# Reviewing a minibinder against a Uma2 family endonuclease

The binder covers a mixed surface on a Uma2 family endonuclease from Streptomycetaceae: one face of a helix, some adjoining strands and several loops, where exposed hydrophobic side chains sit among charged ones. The binder has 65 residues and three helices.

Target sequence: MERIPDSEETVRHLYSALRPARVSPYAANVERCVLLDKDNTTKPDVVVFDKTGLDVFELECVPPEAVALAVEVVSHGTRAADRFRKPGQYAEKGIPCYWRVERGLDDLPVVHEFHRDEEKGVYLPVARHEGVLRTSVPYPVEIDLAQVVEL

Starting binder: GIEEEVKKKIRKYLEKLKKEGRLGESAEELQFILTTRFSLDFEDDEEKVKKIVKEVYNEFMKEHQ

Predicted starting complex, target first:
Amino acid sequence: MERIPDSEETVRHLYSALRPARVSPYAANVERCVLLDKDNTTKPDVVVFDKTGLDVFELECVPPEAVALAVEVVSHGTRAADRFRKPGQYAEKGIPCYWRVERGLDDLPVVHEFHRDEEKGVYLPVARHEGVLRTSVPYPVEIDLAQVVEL
Amino acid sequence: GIEEEVKKKIRKYLEKLKKEGRLGESAEELQFILTTRFSLDFEDDEEKVKKIVKEVYNEFMKEHQ
């Protein structure tokens, strides 16, 4: 593995790795808006949501109560100020899991995994993943963080 | 049919991207975004949606270049 993925390649790889099995209630999208309130939306770089009871054909923005995971790749179109604002909005809306993806010391992706504290309504750090991400929330995944999706 | 409705949605999304000044982005990246977004509308048949997206994207770009 000689190439370092750029942020768009990282987003595509994470999306591809997060696509659930056919029998799962979960779906993943890139550039899918989440409805914060009637006048405000946001677009996580990758969103994983429970599609149970949703009309996915007509769906424009995902309701926040359906979202299981929001992923932000820091350098993927994200201004520095938005780096802190978006996770705050996700936690306020009850989104249970958040990943912040940054470049590590070797410029390869590092995933910081956060779970929402129900009592405080804020994200608490759970794990830092480099090389290979392994987690069971929102469902079991194993992701080689240095891989890229071929076009 | 649902295929024609998906094509209409792809075109509407491309019009939105045009208004946002995003049609200059990589054709490969835009087609990826469209494919992932509309695969859910087409029973999660990503390969079929990819073919439809490529067709509609190419037609749209010829009409709007």

Every structure and outcome here is a computed prediction, with no experiment behind it. Each mutant is compared with the parent sequence, meaning the best design up to that point. All edits are to the binder.

## 1. T36->K

T36, in the binder's second helix, packs on target Y15 and V30 and hydrogen bonds through its backbone to target N29. The change is predicted to be neutral for binding, and the parent sequence stays.

Lysine keeps only the Y15 contact, but binder R37 picks up a backbone hydrogen bond to N29, which may compensate.

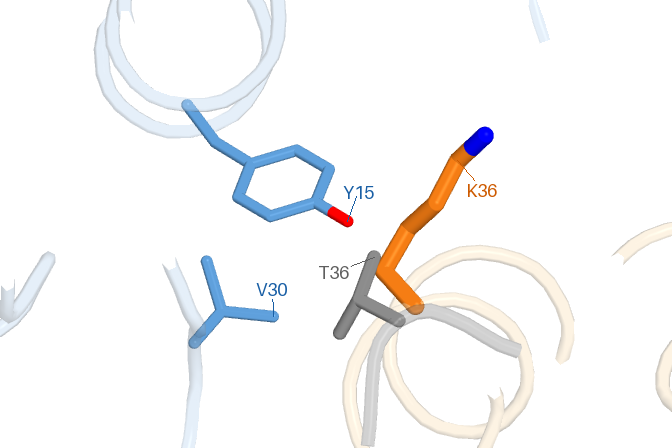
T36->K beside target Y15 and V30, with the old side chain gray, the new one orange and target residues blue. The close-ups each come from a single predicted structure, whose polar contacts are dashed; the text follows the consensus of the predictions, so the two can differ.

## 2. I2->M

I2, at the start of the first helix, rests against target F57. For binding to the target, methionine is predicted to be detrimental, and it is dropped.

M2 finds no lasting contact, and binder K9 loses its hydrogen bond to the F57 backbone. The more flexible side chain may anchor this end of the helix less well.

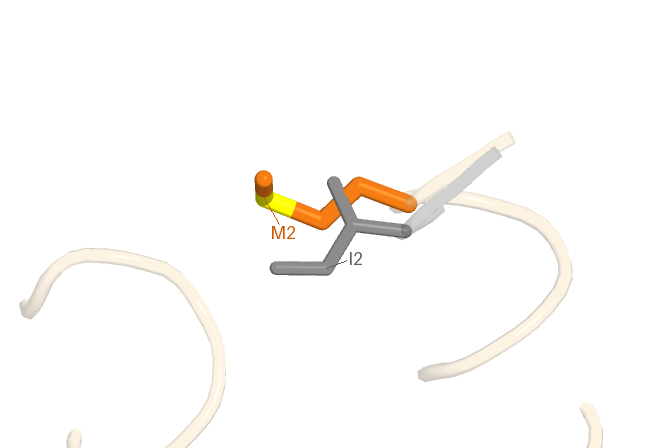
I2->M, with the old binder overlaid on the new pose and no target residue near enough to draw.

## 3. D41->I

D41, late in the second helix, also lies against target F57. This mutant is predicted to bind more tightly and becomes the parent sequence.

Isoleucine touches the same ring. It probably suits the spot because it covers an aromatic surface without the cost of stripping water from a carboxylate.

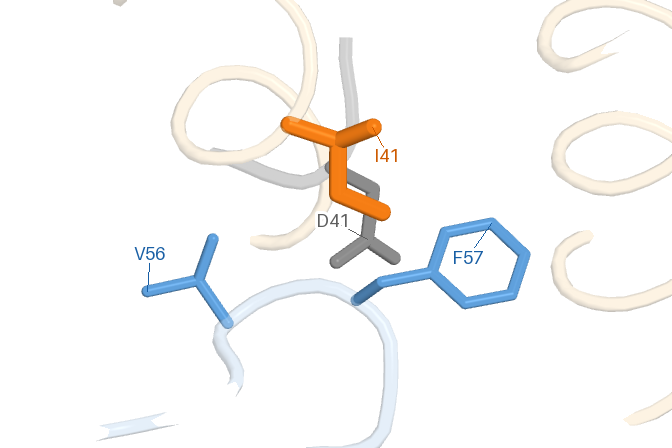
D41->I beside target V56 and F57.

## 4. E28->M

E28, early in the second helix, packs against target L151. The edit makes no predicted difference to complex formation and is set aside.

Methionine keeps that contact. L151 may be too peripheral for a more hydrophobic partner to matter.

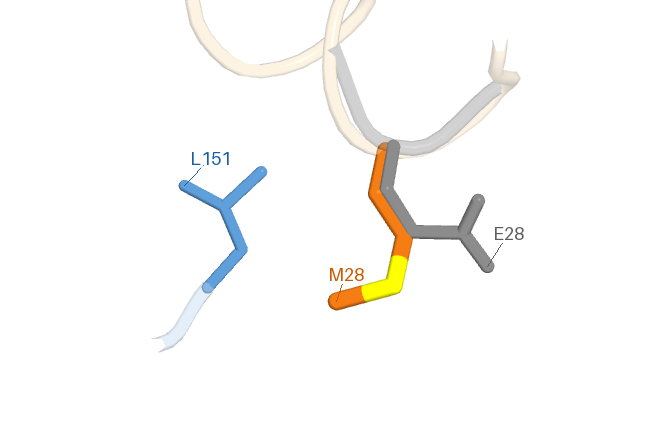
E28->M next to target L151.

## 5. L40->S

L40, in the second helix, sits on target A27, a strand residue. The predicted verdict is strongly destabilizing for binding, so leucine stays.

Serine only grazes target V56. Losses spread across the interface, including binder K9's hydrogen bond to target F57 and binder R22's salt bridge to target E31. A small polar side chain probably leaves a hydrophobic hollow unfilled, unsettling the whole pose.

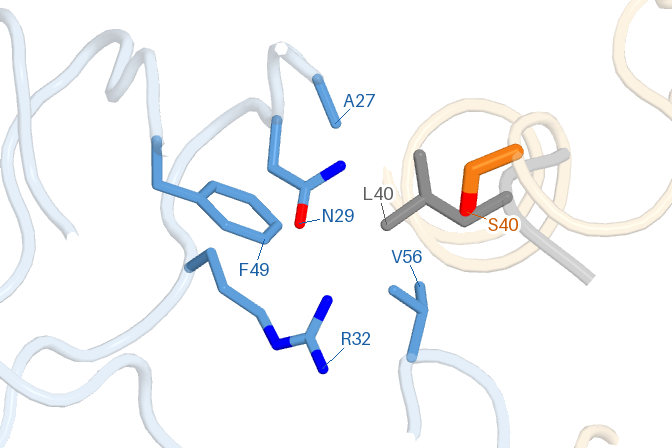
L40->S among target A27, N29, R32, F49 and V56.

## 6. E29->K

Binder E29, in the second helix, forms a salt bridge with target R12 but lies near the like charge of target E8. Reversing its charge is expected to be neutral for binding, and the parent sequence is unchanged.

Lysine pairs with target E8 and E31 and gives up R12. With both charges on offer nearby, this may simply trade one electrostatic arrangement for another.

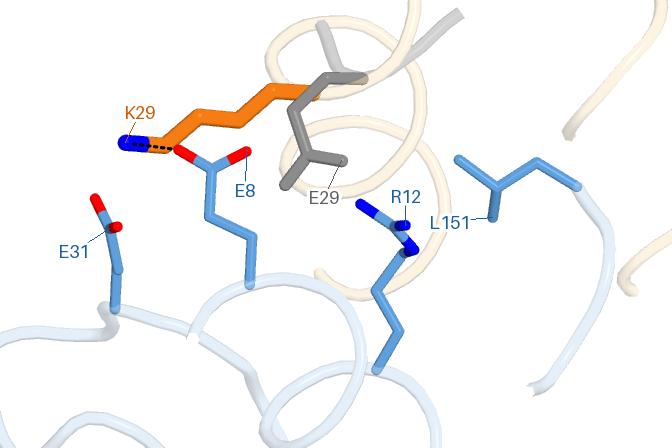
E29->K with target E8, R12, E31 and L151.

## 7. E5->R and E29->Y

Binder E5, in the first helix, touches target F57, while binder E29 again sits between target E8 and R12. The mutant is predicted to be tighter than the parent sequence, and both edits are carried forward.

R5 still packs on F57. Y29 packs on E8 without repelling it, and binder T36 gains a hydrogen bond to the backbone of target V30. Arginine against an aromatic ring and tyrosine's broad surface are both plausible benefits, but their shares cannot be separated.

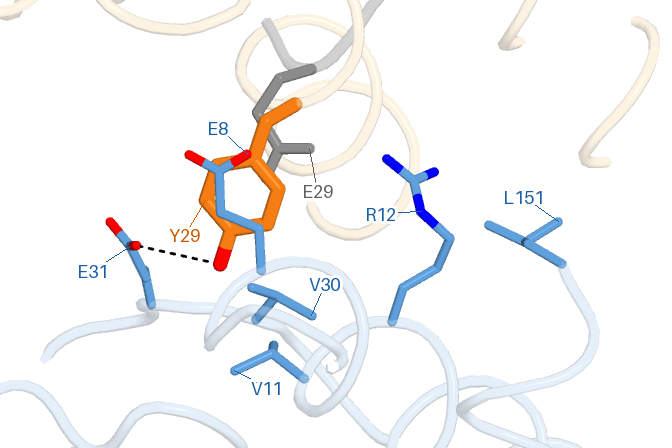
E29->Y amid target E8, V11, R12, V30 and E31.

## 8. Q31->T

Binder Q31 is in the second helix but has no persistent contact with the target. The modelled consequence for complex formation is negligible, and glutamine stays.

Threonine makes no steady contact either, as expected for a position outside the interface.

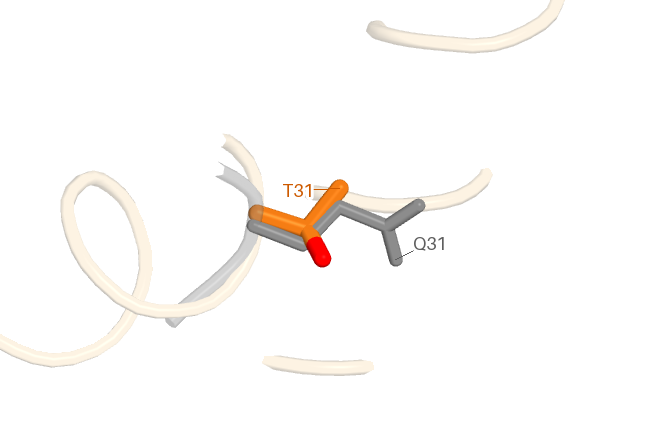
Q31->T, with no target residue close enough to show.

## 9. F32->L

Binder F32 packs on target R12, Y15 and V30, where the target's helix meets a strand. The change is predicted to stabilize binding and joins the parent sequence.

Leucine keeps those partners. Binder Y29 now reaches target V11 and V30, and the backbone of binder E28 hydrogen bonds to target R12. The smaller side chain seems to let the second helix settle closer.

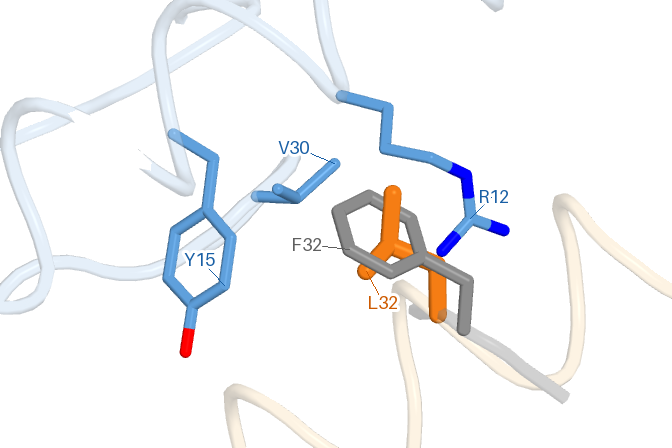
F32->L against target R12, Y15 and V30.

## 10. Y29->W, T36->Q, R37->K and I41->N

All of these edits fall in the second helix. Y29 packs on target E8, V11 and V30 and hydrogen bonds to E31, while T36 bonds to target N29 and V30. R37 pairs with target E60 beside target R32, and I41 covers target V56 and F57. Together the edits are predicted to be highly detrimental to binding, and none is kept.

W29 loses V11 and the E31 bond, Q36 loses the N29 bond, and N41 loses V56. K37 gives up E60 while remaining near the positive R32. Any of these losses could contribute.

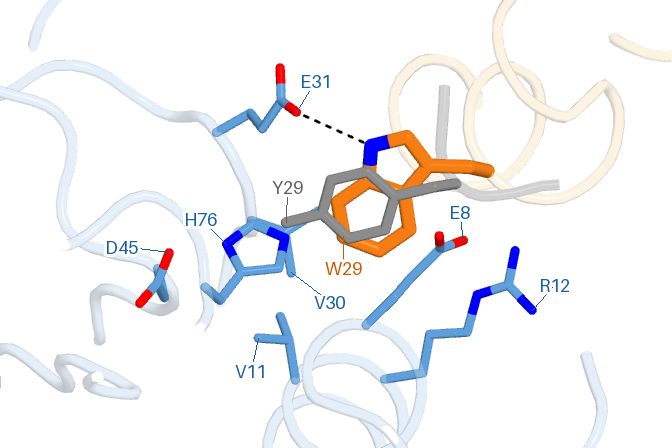
Y29->W with target E8, V11, R12, V30 and E31.

## 11. I2->A, S26->V, Y29->R and D44->A

Binder I2 touches target F57, and Y29 occupies the patch around target V11 and V30. In the binder's loops, S26 hydrogen bonds to target E8 and the D44 backbone to target R19. The mutant is expected to bind far more loosely than the parent sequence and is discarded.

A2 and V26 lose contact, and A44 loses the R19 bond. R29 forms salt bridges with target E8, E31 and D45 but leaves V30. The added charge pairing evidently cannot offset the combined losses.

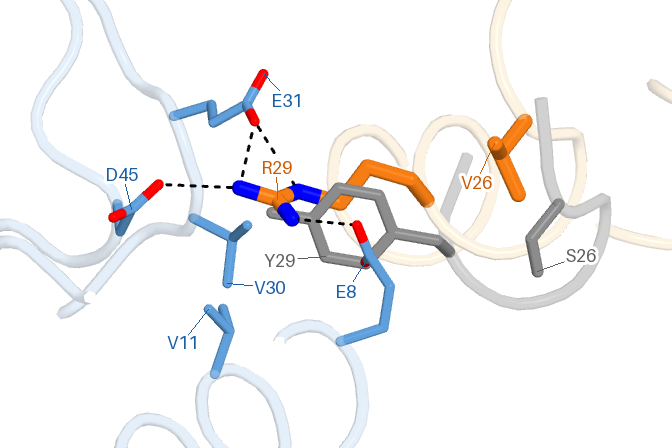
Y29->R and S26->V near target E8, V11, V30, E31 and D45.

## 12. T36->S

Binder T36 packs on target Y15, N29 and V30, with hydrogen bonds to the latter two. No real difference in complex formation is predicted, so threonine remains.

Serine reproduces these contacts, suggesting that the methyl group adds little. Since lysine was also tolerated on an earlier parent sequence, even the hydroxyl may be dispensable.

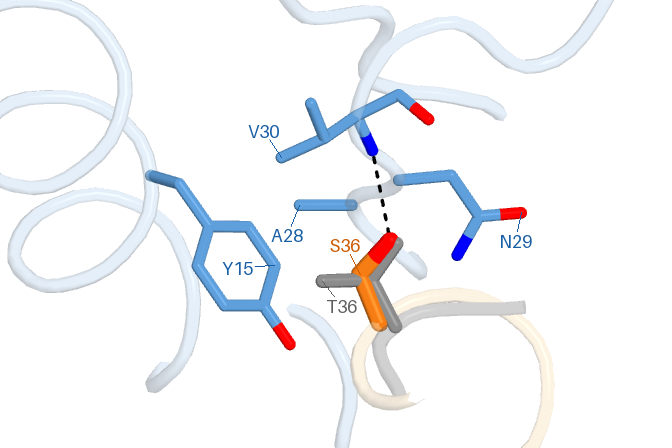
T36->S beside target Y15, A28, N29 and V30.

## 13. K9->Y

K9, in the first helix, packs on target F57, hydrogen bonds to its backbone and forms a salt bridge with target E58. The predicted verdict is destabilizing for binding, and lysine is retained.

Tyrosine only brushes target R32, V56, F57 and L59. Lysine probably fits because its aliphatic stem lies on the ring while its charged tip reaches polar partners.

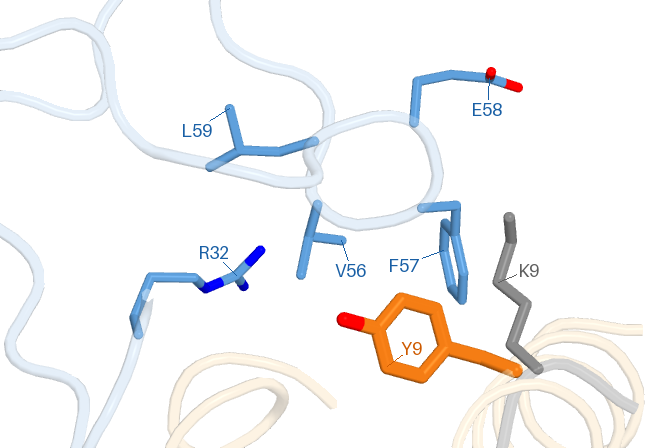
K9->Y with target R32, V56, F57, E58 and L59.

## 14. I2->L

Binder I2 still rests on target F57. For binding, leucine is predicted to be neutral, and the parent sequence stands.

L2 keeps the contact that methionine lost, which suggests that a branched hydrophobic side chain suits this position.

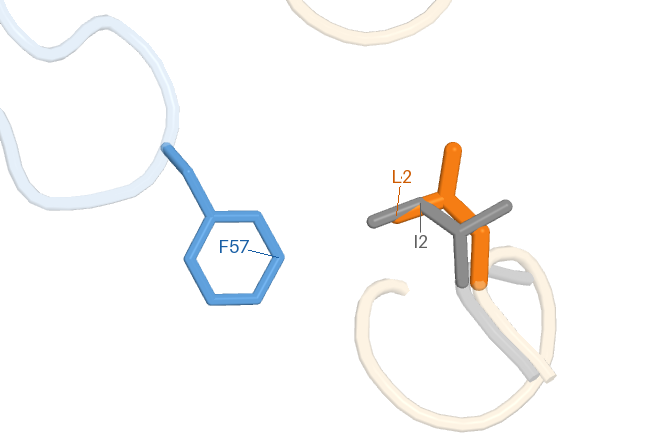
I2->L against target F57.

## 15. I2->L, K9->P, R22->E and D44->E

Binder I2 and K9 both meet target F57, and K9 also pairs with target E58. Loop residue R22 pairs with target E31 near the like charge of target K43, and D44 bonds to target R19. This binder is predicted to be much looser than the parent sequence and is not adopted.

E22 switches to K43, while L2, P9 and E44 make no lasting contact, and binder R5 leaves F57. Proline is a natural suspect because it disrupts helices, though it is not tested alone. I2->L by itself was harmless.

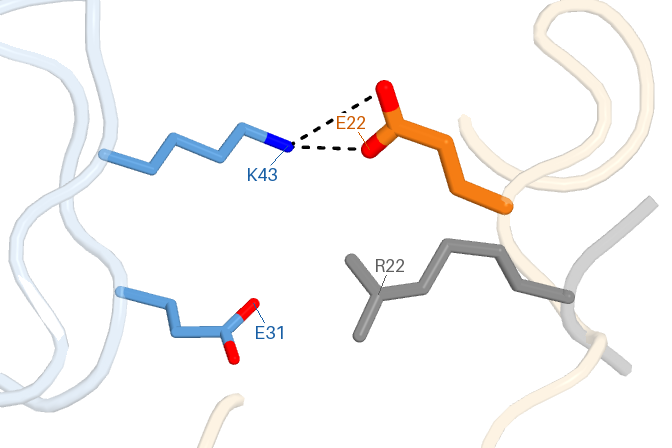
R22->E with target E31 and K43.

## 16. Y13->H, K19->R, R37->Q and E46->I

In the first helix, binder Y13 grazes target E31 and K43, and binder K19 has no steady partner. R37 pairs with target E60 but crowds the positive target R32. E46, in the third helix, hydrogen bonds to target Y15 and pairs with target R19. The prediction for complex formation is a gain, and the whole set enters the parent sequence.

Binder H13 and R19 make no steady contact. Q37 packs on target N29 and R32 and hydrogen bonds to the backbone of target V30 and E31. I46 packs on target R19 and L151, and binder L32, T35 and K50 also engage L151. Replacing charge repulsion with backbone bonds at position 37 is a plausible explanation, but no mutant isolates it.

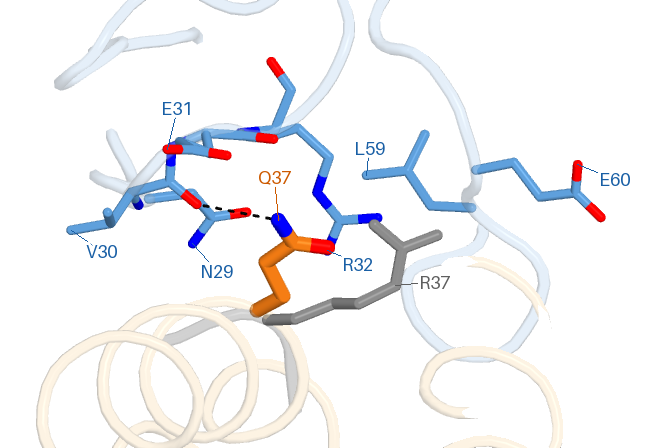
R37->Q along target N29, V30, E31 and R32.

## 17. I2->Y, S26->H, Y29->K and Q37->M

Binder I2 touches target F57, S26 bonds to target E8, Y29 covers target V11 and V30, and Q37 bonds to the target backbone at V30 and E31. The combination is predicted to be strongly destabilizing for binding and is rejected.

Y2 stays on F57, but H26 only skims E8. K29 is left with a salt bridge to E31, and M37 with packing on target R32. Lost packing and lost hydrogen bonds may both matter.

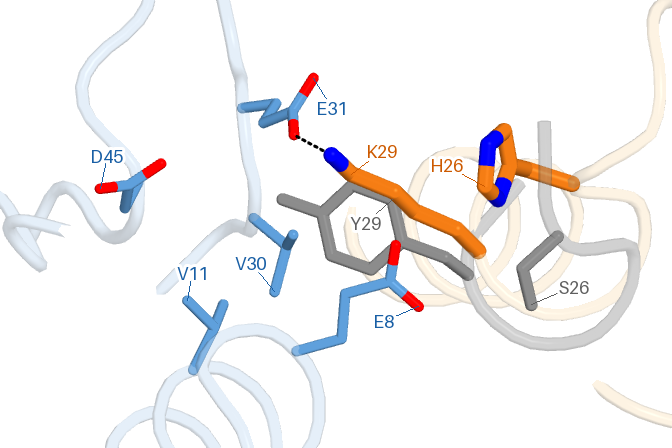
Y29->K and S26->H near target E8, V11, V30, E31 and D45.

## 18. T36->S, I46->H, K50->N and Q65->N

Binder T36 lies on target Y15, N29 and V30, and I46 on target R19 and L151. K50, in the third helix, bonds to the L151 backbone, while the terminal Q65 has no steady contact. For binding to the target, the set is predicted to be neutral, and the parent sequence stays.

S36 again mimics threonine. H46 keeps R19 and hydrogen bonds to Y15, while N50 and N65 have no lasting partners. Contacts with L151 fall away, so they appear replaceable.

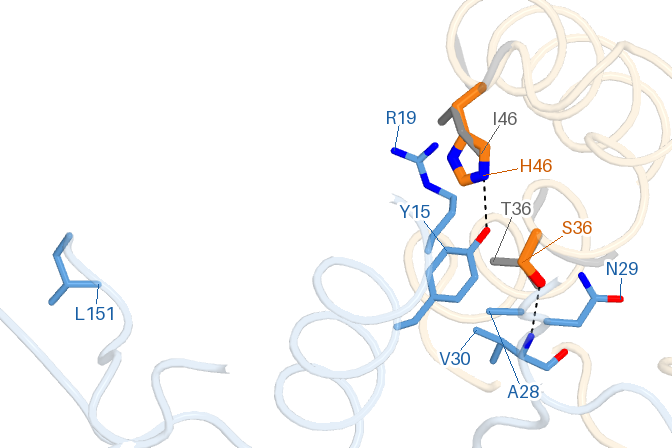
T36->S and I46->H with target Y15, R19, N29, V30 and L151.

## The resulting design

The best design overall is mutant 16, carrying E5->R, Y13->H, K19->R, E29->Y, F32->L, R37->Q, D41->I and E46->I. It is predicted to bind far better than the starting binder, and its modelled interface is a confident one.

Final binder: GIEERVKKKIRKHLEKLKREGRLGESAEYLQLILTTQFSLIFEDDIEKVKKIVKEVYNEFMKEHQ

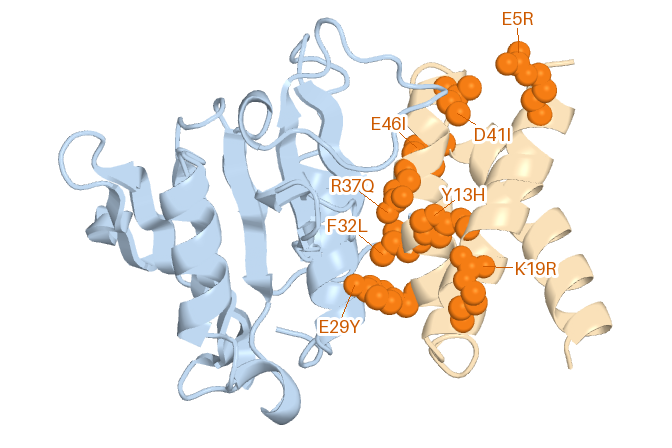
The final complex, with the target pale blue, the binder pale orange and side chains that differ from the start shown as orange spheres.

## What this target wants

The predictions favor a binder whose second helix lays hydrophobic side chains along the target. The clearest cases are leucine at 32 against target R12 and V30, leucine at 40 against target A27, F49 and V56, and isoleucine at 41 against target F57. From the first helix, F57 also favors a branched hydrophobic residue at 2 and lysine at 9, which reaches target E58.

With less certainty, because they arrived alongside other edits, the predictions favor tyrosine at 29 over target V11 and V30, and glutamine at 37 to bond with the target backbone. Binder positions 28, 31 and 36 tolerate the single edits tried, and contacts with target L151 look optional.

The predictions argue against a small polar residue at 40, an acid at 41, methionine at 2 and tyrosine at 9. New salt bridges from position 29 never accompany a predicted gain, so close packing and backbone hydrogen bonds look more promising than added charge.